Substitutions in a nanobody against an HxlR-type helix-turn-helix protein

The target is an HTH hxlR-type domain-containing protein from Actinomycetes: MSPKSQPTVGPAGPDDVRGCSVEAALSAFGDKWSLLAVREIARGTTRFDAMLRETGASRDMLTNRLRRLEDVGVVHRVAYQDRPPRHDYLLTASGADLLPVLVALRAWGDKHVPGVAPDLLVHDCGATVDPVTACRACGEELTPQAVTFVERS

The starting binder is a nanobody of 121 residues: QVQLQESGGGLVQPGGSLRLSCAASGRTFSGYAMSWFRQAPGKEREFVAVAYPEGGGTFYADSVQGRFTVSRDDAKNTVYLQMNSLKPEDTAVYYCAIKPAYTFTREYDYWGQGTQVTVSS

Predicted complex (target, then binder):
Amino acid sequence: MSPKSQPTVGPAGPDDVRGCSVEAALSAFGDKWSLLAVREIARGTTRFDAMLRETGASRDMLTNRLRRLEDVGVVHRVAYQDRPPRHDYLLTASGADLLPVLVALRAWGDKHVPGVAPDLLVHDCGATVDPVTACRACGEELTPQAVTFVERS
Amino acid sequence: QVQLQESGGGLVQPGGSLRLSCAASGRTFSGYAMSWFRQAPGKEREFVAVAYPEGGGTFYADSVQGRFTVSRDDAKNTVYLQMNSLKPEDTAVYYCAIKPAYTFTREYDYWGQGTQVTVSS
Repeated sequence: MSPKSQPTVGPAGPDDVRGCSVEAALSAFGDKWSLLAVREIARGTTRFDAMLRETGASRDMLTNRLRRLEDVGVVHRVAYQDRPPRHDYLLTASGADLLPVLVALRAWGDKHVPGVAPDLLVHDCGATVDPVTACRACGEELTPQAVTFVERS
Repeated sequence: QVQLQESGGGLVQPGGSLRLSCAASGRTFSGYAMSWFRQAPGKEREFVAVAYPEGGGTFYADSVQGRFTVSRDDAKNTVYLQMNSLKPEDTAVYYCAIKPAYTFTREYDYWGQGTQVTVSS
């Protein structure tokens, strides 16, 4: 069925059994400290020491996670002072695609985890954000009954 | 020390055009959103346009959509606002402002001193 000649790959190892986009995303940012760092940048906290205070991470933990986020292209550093060198940690355009994910994660936590009292997130329309995930092609909200996995051919 | 300096304001007739520039100095602002705001006498400062870093695009207030174009030149650390089809309602002091890109905050870290635009018949 493939009209194009493709190289044959060797037998799949344990890590090659099936591609999983969720697993790939989790490898980039799928731990508490990575997501909290992204949240702080989204809140305007771009300096390392301020992020330490806001996240509660150890210095070593935050360093490791920001480096990982840089390596995968979610954040980058921009110098704001040359002597001594000081940087802002900022989201890239591709990293900004995590912001709707963070909003959805926050909404889940707010609804299902008791005792949380987060700051309000307000949309430019004036409403407190109450996010949905929708299909761009038709505008309808995603439900488990409306979606199907299809194998790539 | 960071400084933002606007220029290019002036007096223009309705339907005319002006181009504003804002040169930033003291550091580079790659990775930052560069925006224009304006404030008419007796009114609150309002958003006009924003240029996000490479790949992030440009966005405009409804009142200027289709007439104004924001652009940036990161090599010159400068943001521009091309204003076409000007109306008397566009009369204001125009400010550039800079904040980290892709944040949920509305607060801007750096502001210029402003340049006057007057649209009068």

The site on the target has a helical part, including Ala42, Arg43, Ala93, Ala96, Leu99 and Val103, and a stretch of strands carrying His76, Val78 to Tyr80, Asp88, Leu90 and Leu91. Loop residues such as Thr46, Thr92 and Asp124 complete it. The nanobody meets the strands with CDR1 and reaches the helices with CDR3. Numbering is sequential along each chain and follows no antibody scheme.

All structures and binding changes here are computed, not measured. Each mutant is made from, and compared with, the current lead, meaning the best design so far.

For Tyr102Lys, the model predicts greatly impaired binding. In the starting design, this CDR3 tyrosine lies against target Leu91, Thr92, Ala93 and Ala96. With lysine the nanobody cannot be placed reliably, so there are no new contacts to read. A flexible, charged side chain is probably a poor substitute for a broad ring on this uncharged patch.

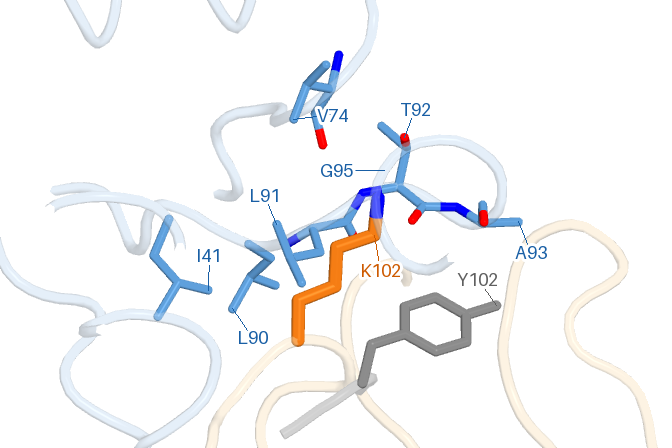
Tyr102Lys laid onto the earlier design's pose near target Leu91, Thr92 and Ala93, with the old side chain gray, the new one orange and target residues blue. Dashes in these pictures mark polar contacts in a single prediction; only those that persist from model to model count as bonds in the text.

Ser30Thr leaves predicted target engagement comparable to that of the current lead. Both side chains only graze target Val78 and Leu90 from CDR1, so the added methyl group seems to have little to work with. Serine stays.

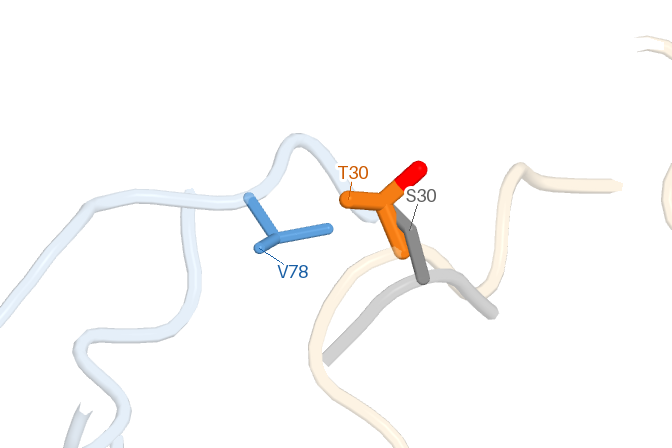
Ser30Thr beside target Val78.

The Thr105Ile mutant is predicted to bind better and becomes the current lead. Threonine and isoleucine at this CDR3 position both rest on target Arg43. Arginine has a hydrocarbon stem beneath its charged tip, and the larger, nonpolar isoleucine may cover that stem more effectively.

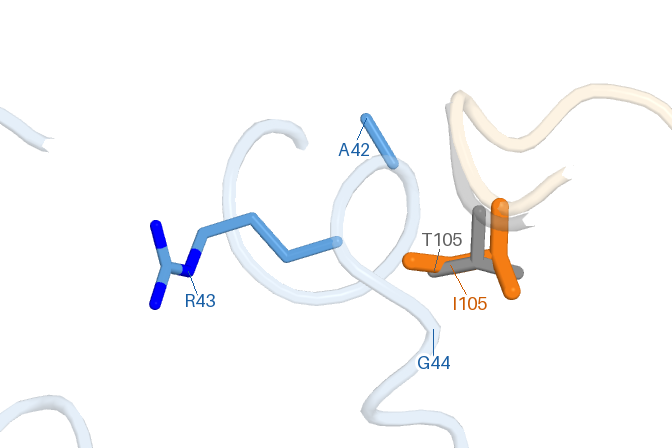
Thr105Ile with target Ala42, Arg43 and Gly44.

For Gly31Ser, Pro100Asn, Tyr102Leu and Arg106His together, the model reports severely impaired binding. In the current lead, Gly31 skims the target's strands, Pro100 sits on target Thr46 and Leu90, Tyr102 covers the patch around target Ala93, and Arg106 forms a salt bridge with target Asp124. The mutant has no dependable bound arrangement. Several contacts are put at risk at once, so this result alone cannot assign the blame.

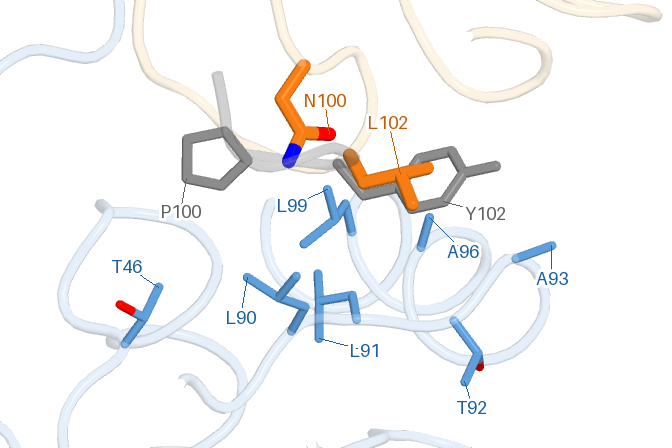
Tyr102Leu and Pro100Asn with target Thr46, Leu90 to Ala93, Ala96 and Leu99.

Ile105Met has little computed effect on target engagement, and isoleucine is retained. Methionine leans on target Arg43 just as isoleucine does, which suggests that this position accepts sizeable nonpolar side chains of more than one shape.

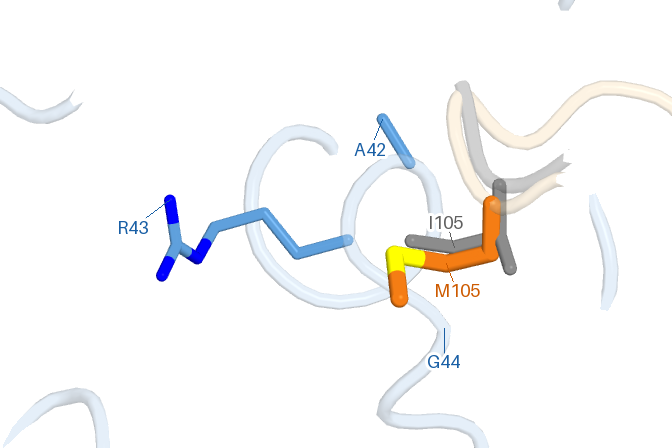
Ile105Met with target Ala42, Arg43 and Gly44.

The single Tyr102Leu mutant is expected to bind far worse. Tyrosine's packing on target Leu91, Thr92, Ala93 and Ala96 gives way to a complex too uncertain to interpret. Leucine is nonpolar, so hydrophobicity alone appears insufficient, and the reach or flat face of the ring may be what matters. This substitution could by itself account for the loss in the earlier combination, which leaves its companions there unjudged.

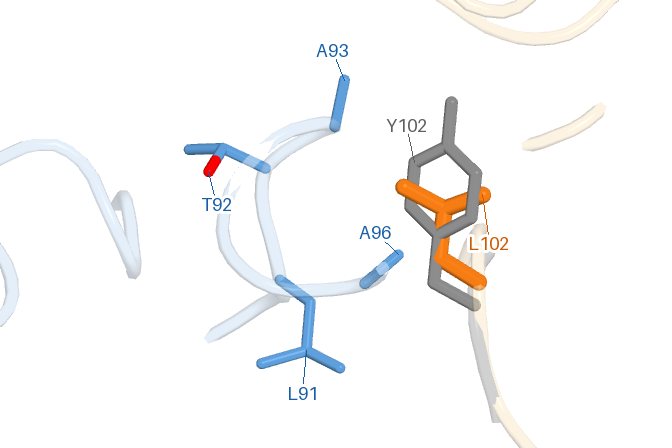
Tyr102Leu with target Leu91, Thr92, Ala93 and Ala96.

Modelling Tyr102Asp gives greatly impaired binding. Again the ring's contacts around target Ala93 are given up, and no trustworthy pose emerges. Aspartate is short and costly to remove from water, and these uncharged target residues offer it no salt bridge in return.

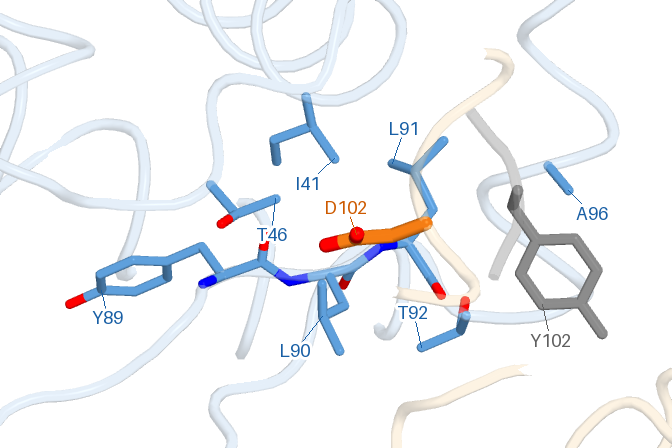
Tyr102Asp laid onto the earlier design's pose near target Leu90, Leu91, Thr92 and Ala96.

Arg106Lys improves predicted target engagement and joins Ile105 in the current lead. Both the old and the new CDR3 residue form a salt bridge with target Asp124. Lysine's compact charged group may fit that pairing more comfortably, but the contacts themselves do not explain the gain.

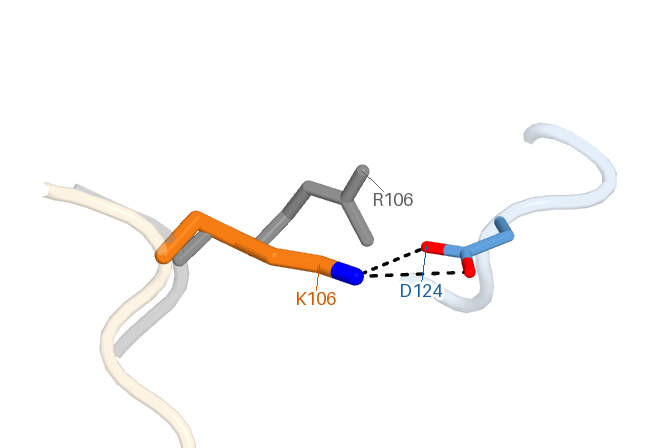
Arg106Lys with target Asp124.

The Thr28Asn mutant binds about as well in the model and is not carried forward. Threonine in CDR1 brushes target Val78 and Ala79, whereas asparagine settles against Val78. Notice that a closer contact need not bring a better prediction.

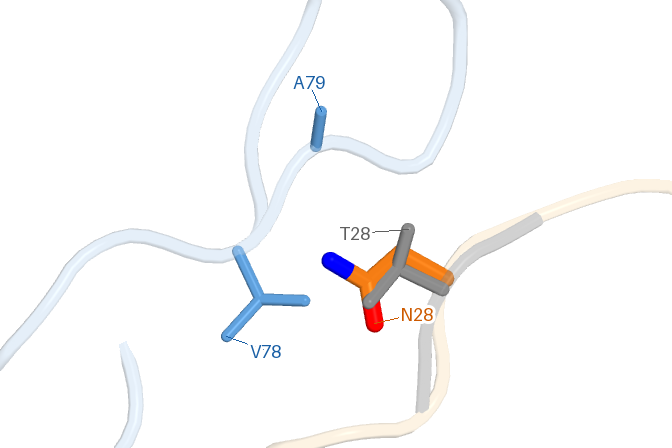
Thr28Asn with target Val78 and Ala79.

For Tyr32Arg, the prediction is sharply impaired binding. The CDR1 tyrosine lies on target Val78 and Leu90 and hydrogen bonds to target Asp88. Arginine makes a salt bridge with Asp88 but loses the nonpolar packing. Meanwhile binder Arg27 loses its own bridge to Asp88, is no longer near the like charge of target Arg47, and comes to rest on target Ala79. The new salt bridge thus seems merely to replace an existing one, at the price of the ring's contacts.

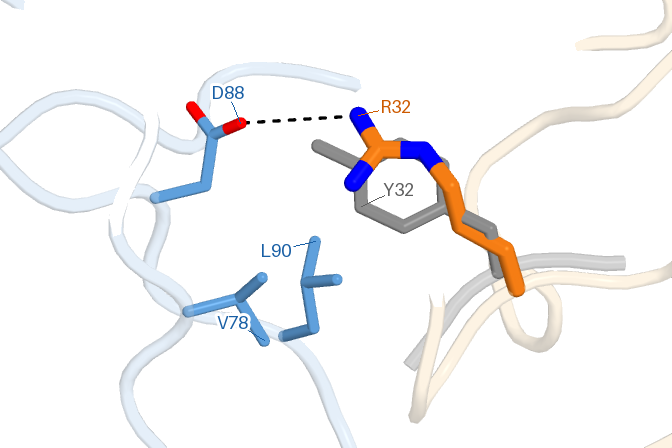
Tyr32Arg with target Val78, Asp88 and Leu90.

Combining Ser30Asp, Gly55Phe, Thr103Gly and Phe104Met reduces computed target engagement. Binder Asp30 gains contact with target Val78, while Phe55 in CDR2 finds no lasting partner. In CDR3, Thr103 presses on target Ala42, but its replacement glycine makes only glancing contacts. Met104 keeps the backbone-to-backbone hydrogen bond with Ala42, yet lacks phenylalanine's packing on target Leu99 and Val103. Thinner coverage of the helices is a plausible cause, although no substitution is isolated.

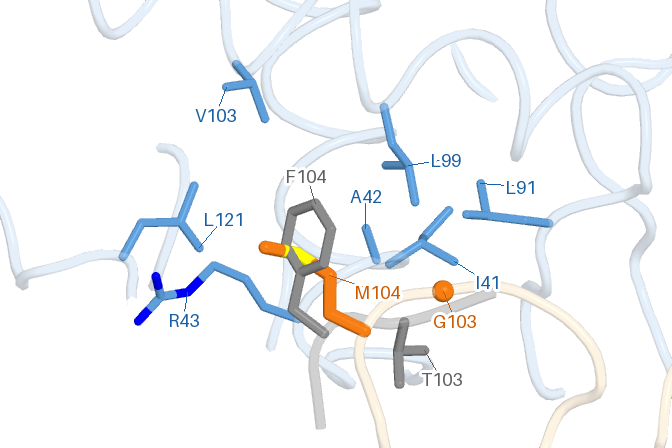
Phe104Met and Thr103Gly with target Ala42, Leu91, Leu99, Val103 and Leu121.

The mutant carrying Thr28Asn, Lys99Asn, Ile105Ser and Lys106Gly is predicted to bind worse. Binder Asn28 hardly reaches target Val78 here, and binder position 99 has no stable contact before or after. Serine at 105 only skims target Ala42 and Arg43, and glycine at 106 abolishes the salt bridge with target Asp124. Those losses probably outweigh a new contact between binder Thr103 and target Gly44, but their shares cannot be separated.

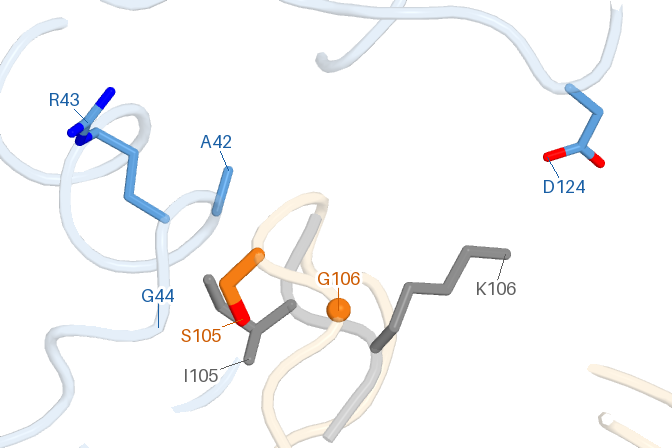
Ile105Ser and Lys106Gly with target Ala42, Arg43, Gly44 and Asp124.

For Phe104Lys, the model returns much weaker binding. Phenylalanine nestles against target Ala42, Leu99 and Val103 while its backbone bonds to Ala42, and with lysine the model cannot settle on a credible complex. The likely difficulty is burying a charge among nonpolar side chains.

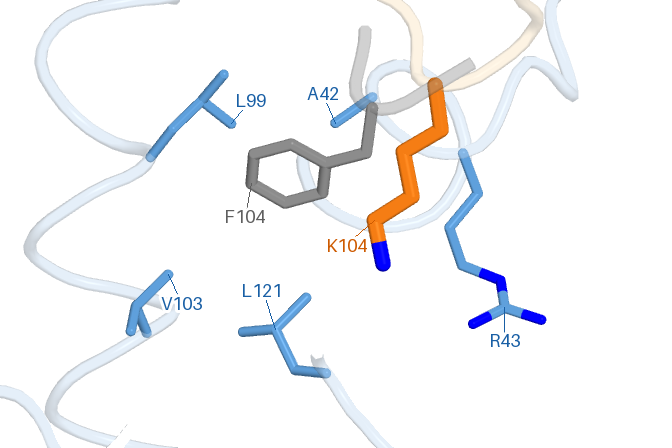
Phe104Lys with target Ala42, Arg43, Leu99, Val103 and Leu121.

Together, Thr28Asn, Tyr32Phe, Tyr102Phe and Phe104Met improve predicted target engagement, and all four pass into the current lead. Binder Asn28 lies closer against target Val78. Phe32 keeps target Leu90 but gives up the Val78 packing and the Asp88 hydrogen bond. Phe102 covers the same target residues as tyrosine, suggesting that the hydroxyl is dispensable. Met104 retains the backbone bond to target Ala42 and this time reaches target Leu99, though it lacks the ring's packing on Ala42 and Val103.

With several contacts lost, the gain has no evident structural explanation, and no single substitution earns the credit. Thr28Asn was neutral alone, and Phe104Met has now appeared in both a worse and a better combination.

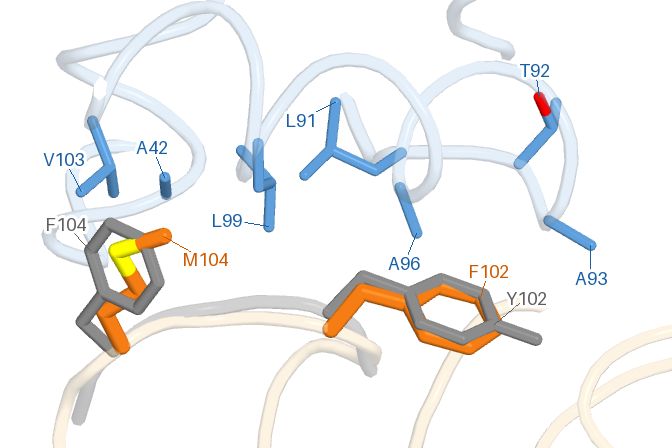
Tyr102Phe and Phe104Met with target Ala42, Leu91 to Ala93, Ala96, Leu99 and Val103.

The mutant with Asn28Thr, Gly31Phe, Phe102Tyr and Ile105Thr is expected to bind worse, so the current lead stands. Binder Phe31 spreads over target His76, Val78, Leu90 and Thr92, where glycine made only faint contact. Thr28 loosens the contact with Val78, while positions 102 and 105 keep their partners. Undoing the favorable Thr105Ile substitution probably contributes, but the combination leaves open whether Phe31 itself helps or harms.

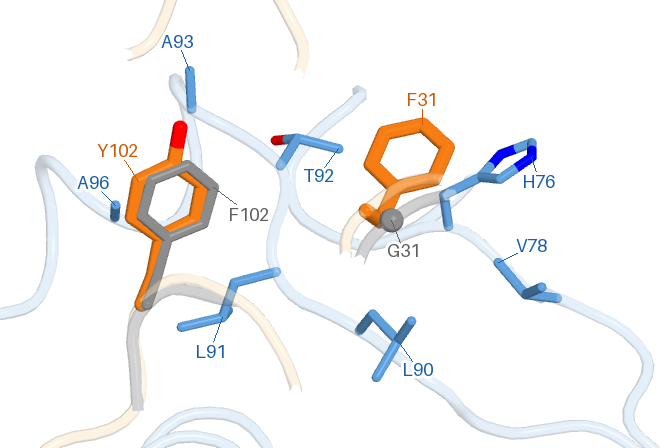
Phe102Tyr and Gly31Phe with target His76, Val78, Leu90 to Ala93 and Ala96.

The best design overall is therefore this sequence: QVQLQESGGGLVQPGGSLRLSCAASGRNFSGFAMSWFRQAPGKEREFVAVAYPEGGGTFYADSVQGRFTVSRDDAKNTVYLQMNSLKPEDTAVYYCAIKPAFTMIKEYDYWGQGTQVTVSS

It carries Thr28Asn, Tyr32Phe, Tyr102Phe, Phe104Met, Thr105Ile and Arg106Lys. It is predicted to bind far better than the starting nanobody, with moderate confidence in the modelled interface.

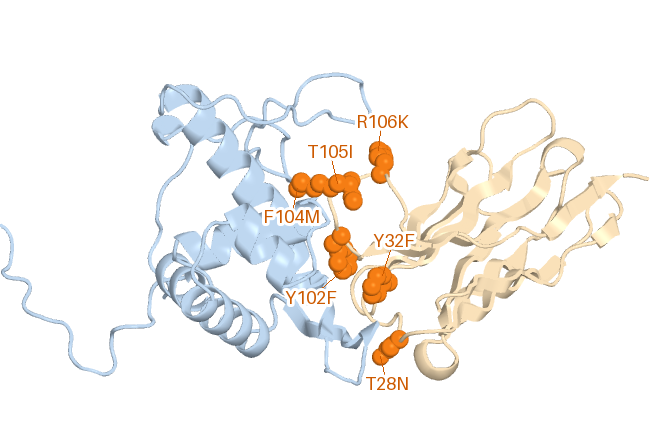
The whole final complex, with the target pale blue, the binder pale orange and side chains that differ from the start as orange spheres.

For this target, the predictions favor a largely nonpolar CDR3 surface supported by salt bridges. Binder position 102 wants an aromatic ring, phenylalanine or tyrosine, over target Leu91, Thr92, Ala93 and Ala96. Position 104 wants a large nonpolar side chain, methionine or phenylalanine, near target Leu99, with its backbone bonded to target Ala42. Isoleucine or methionine suits position 105 against target Arg43, and position 106 favors a positive charge facing target Asp124, lysine ahead of arginine. Binder Pro100 and Thr103 supply further packing, though neither was changed alone. In CDR1, the favored arrangement keeps a ring at position 32 on target Leu90 and leaves target Asp88 to binder Arg27.

The predictions argue against lysine, aspartate or even leucine at binder position 102, lysine at 104 and arginine at 32. Less directly, because the evidence comes from combinations, they also discourage trimming positions 103, 105 and 106 to glycine or serine.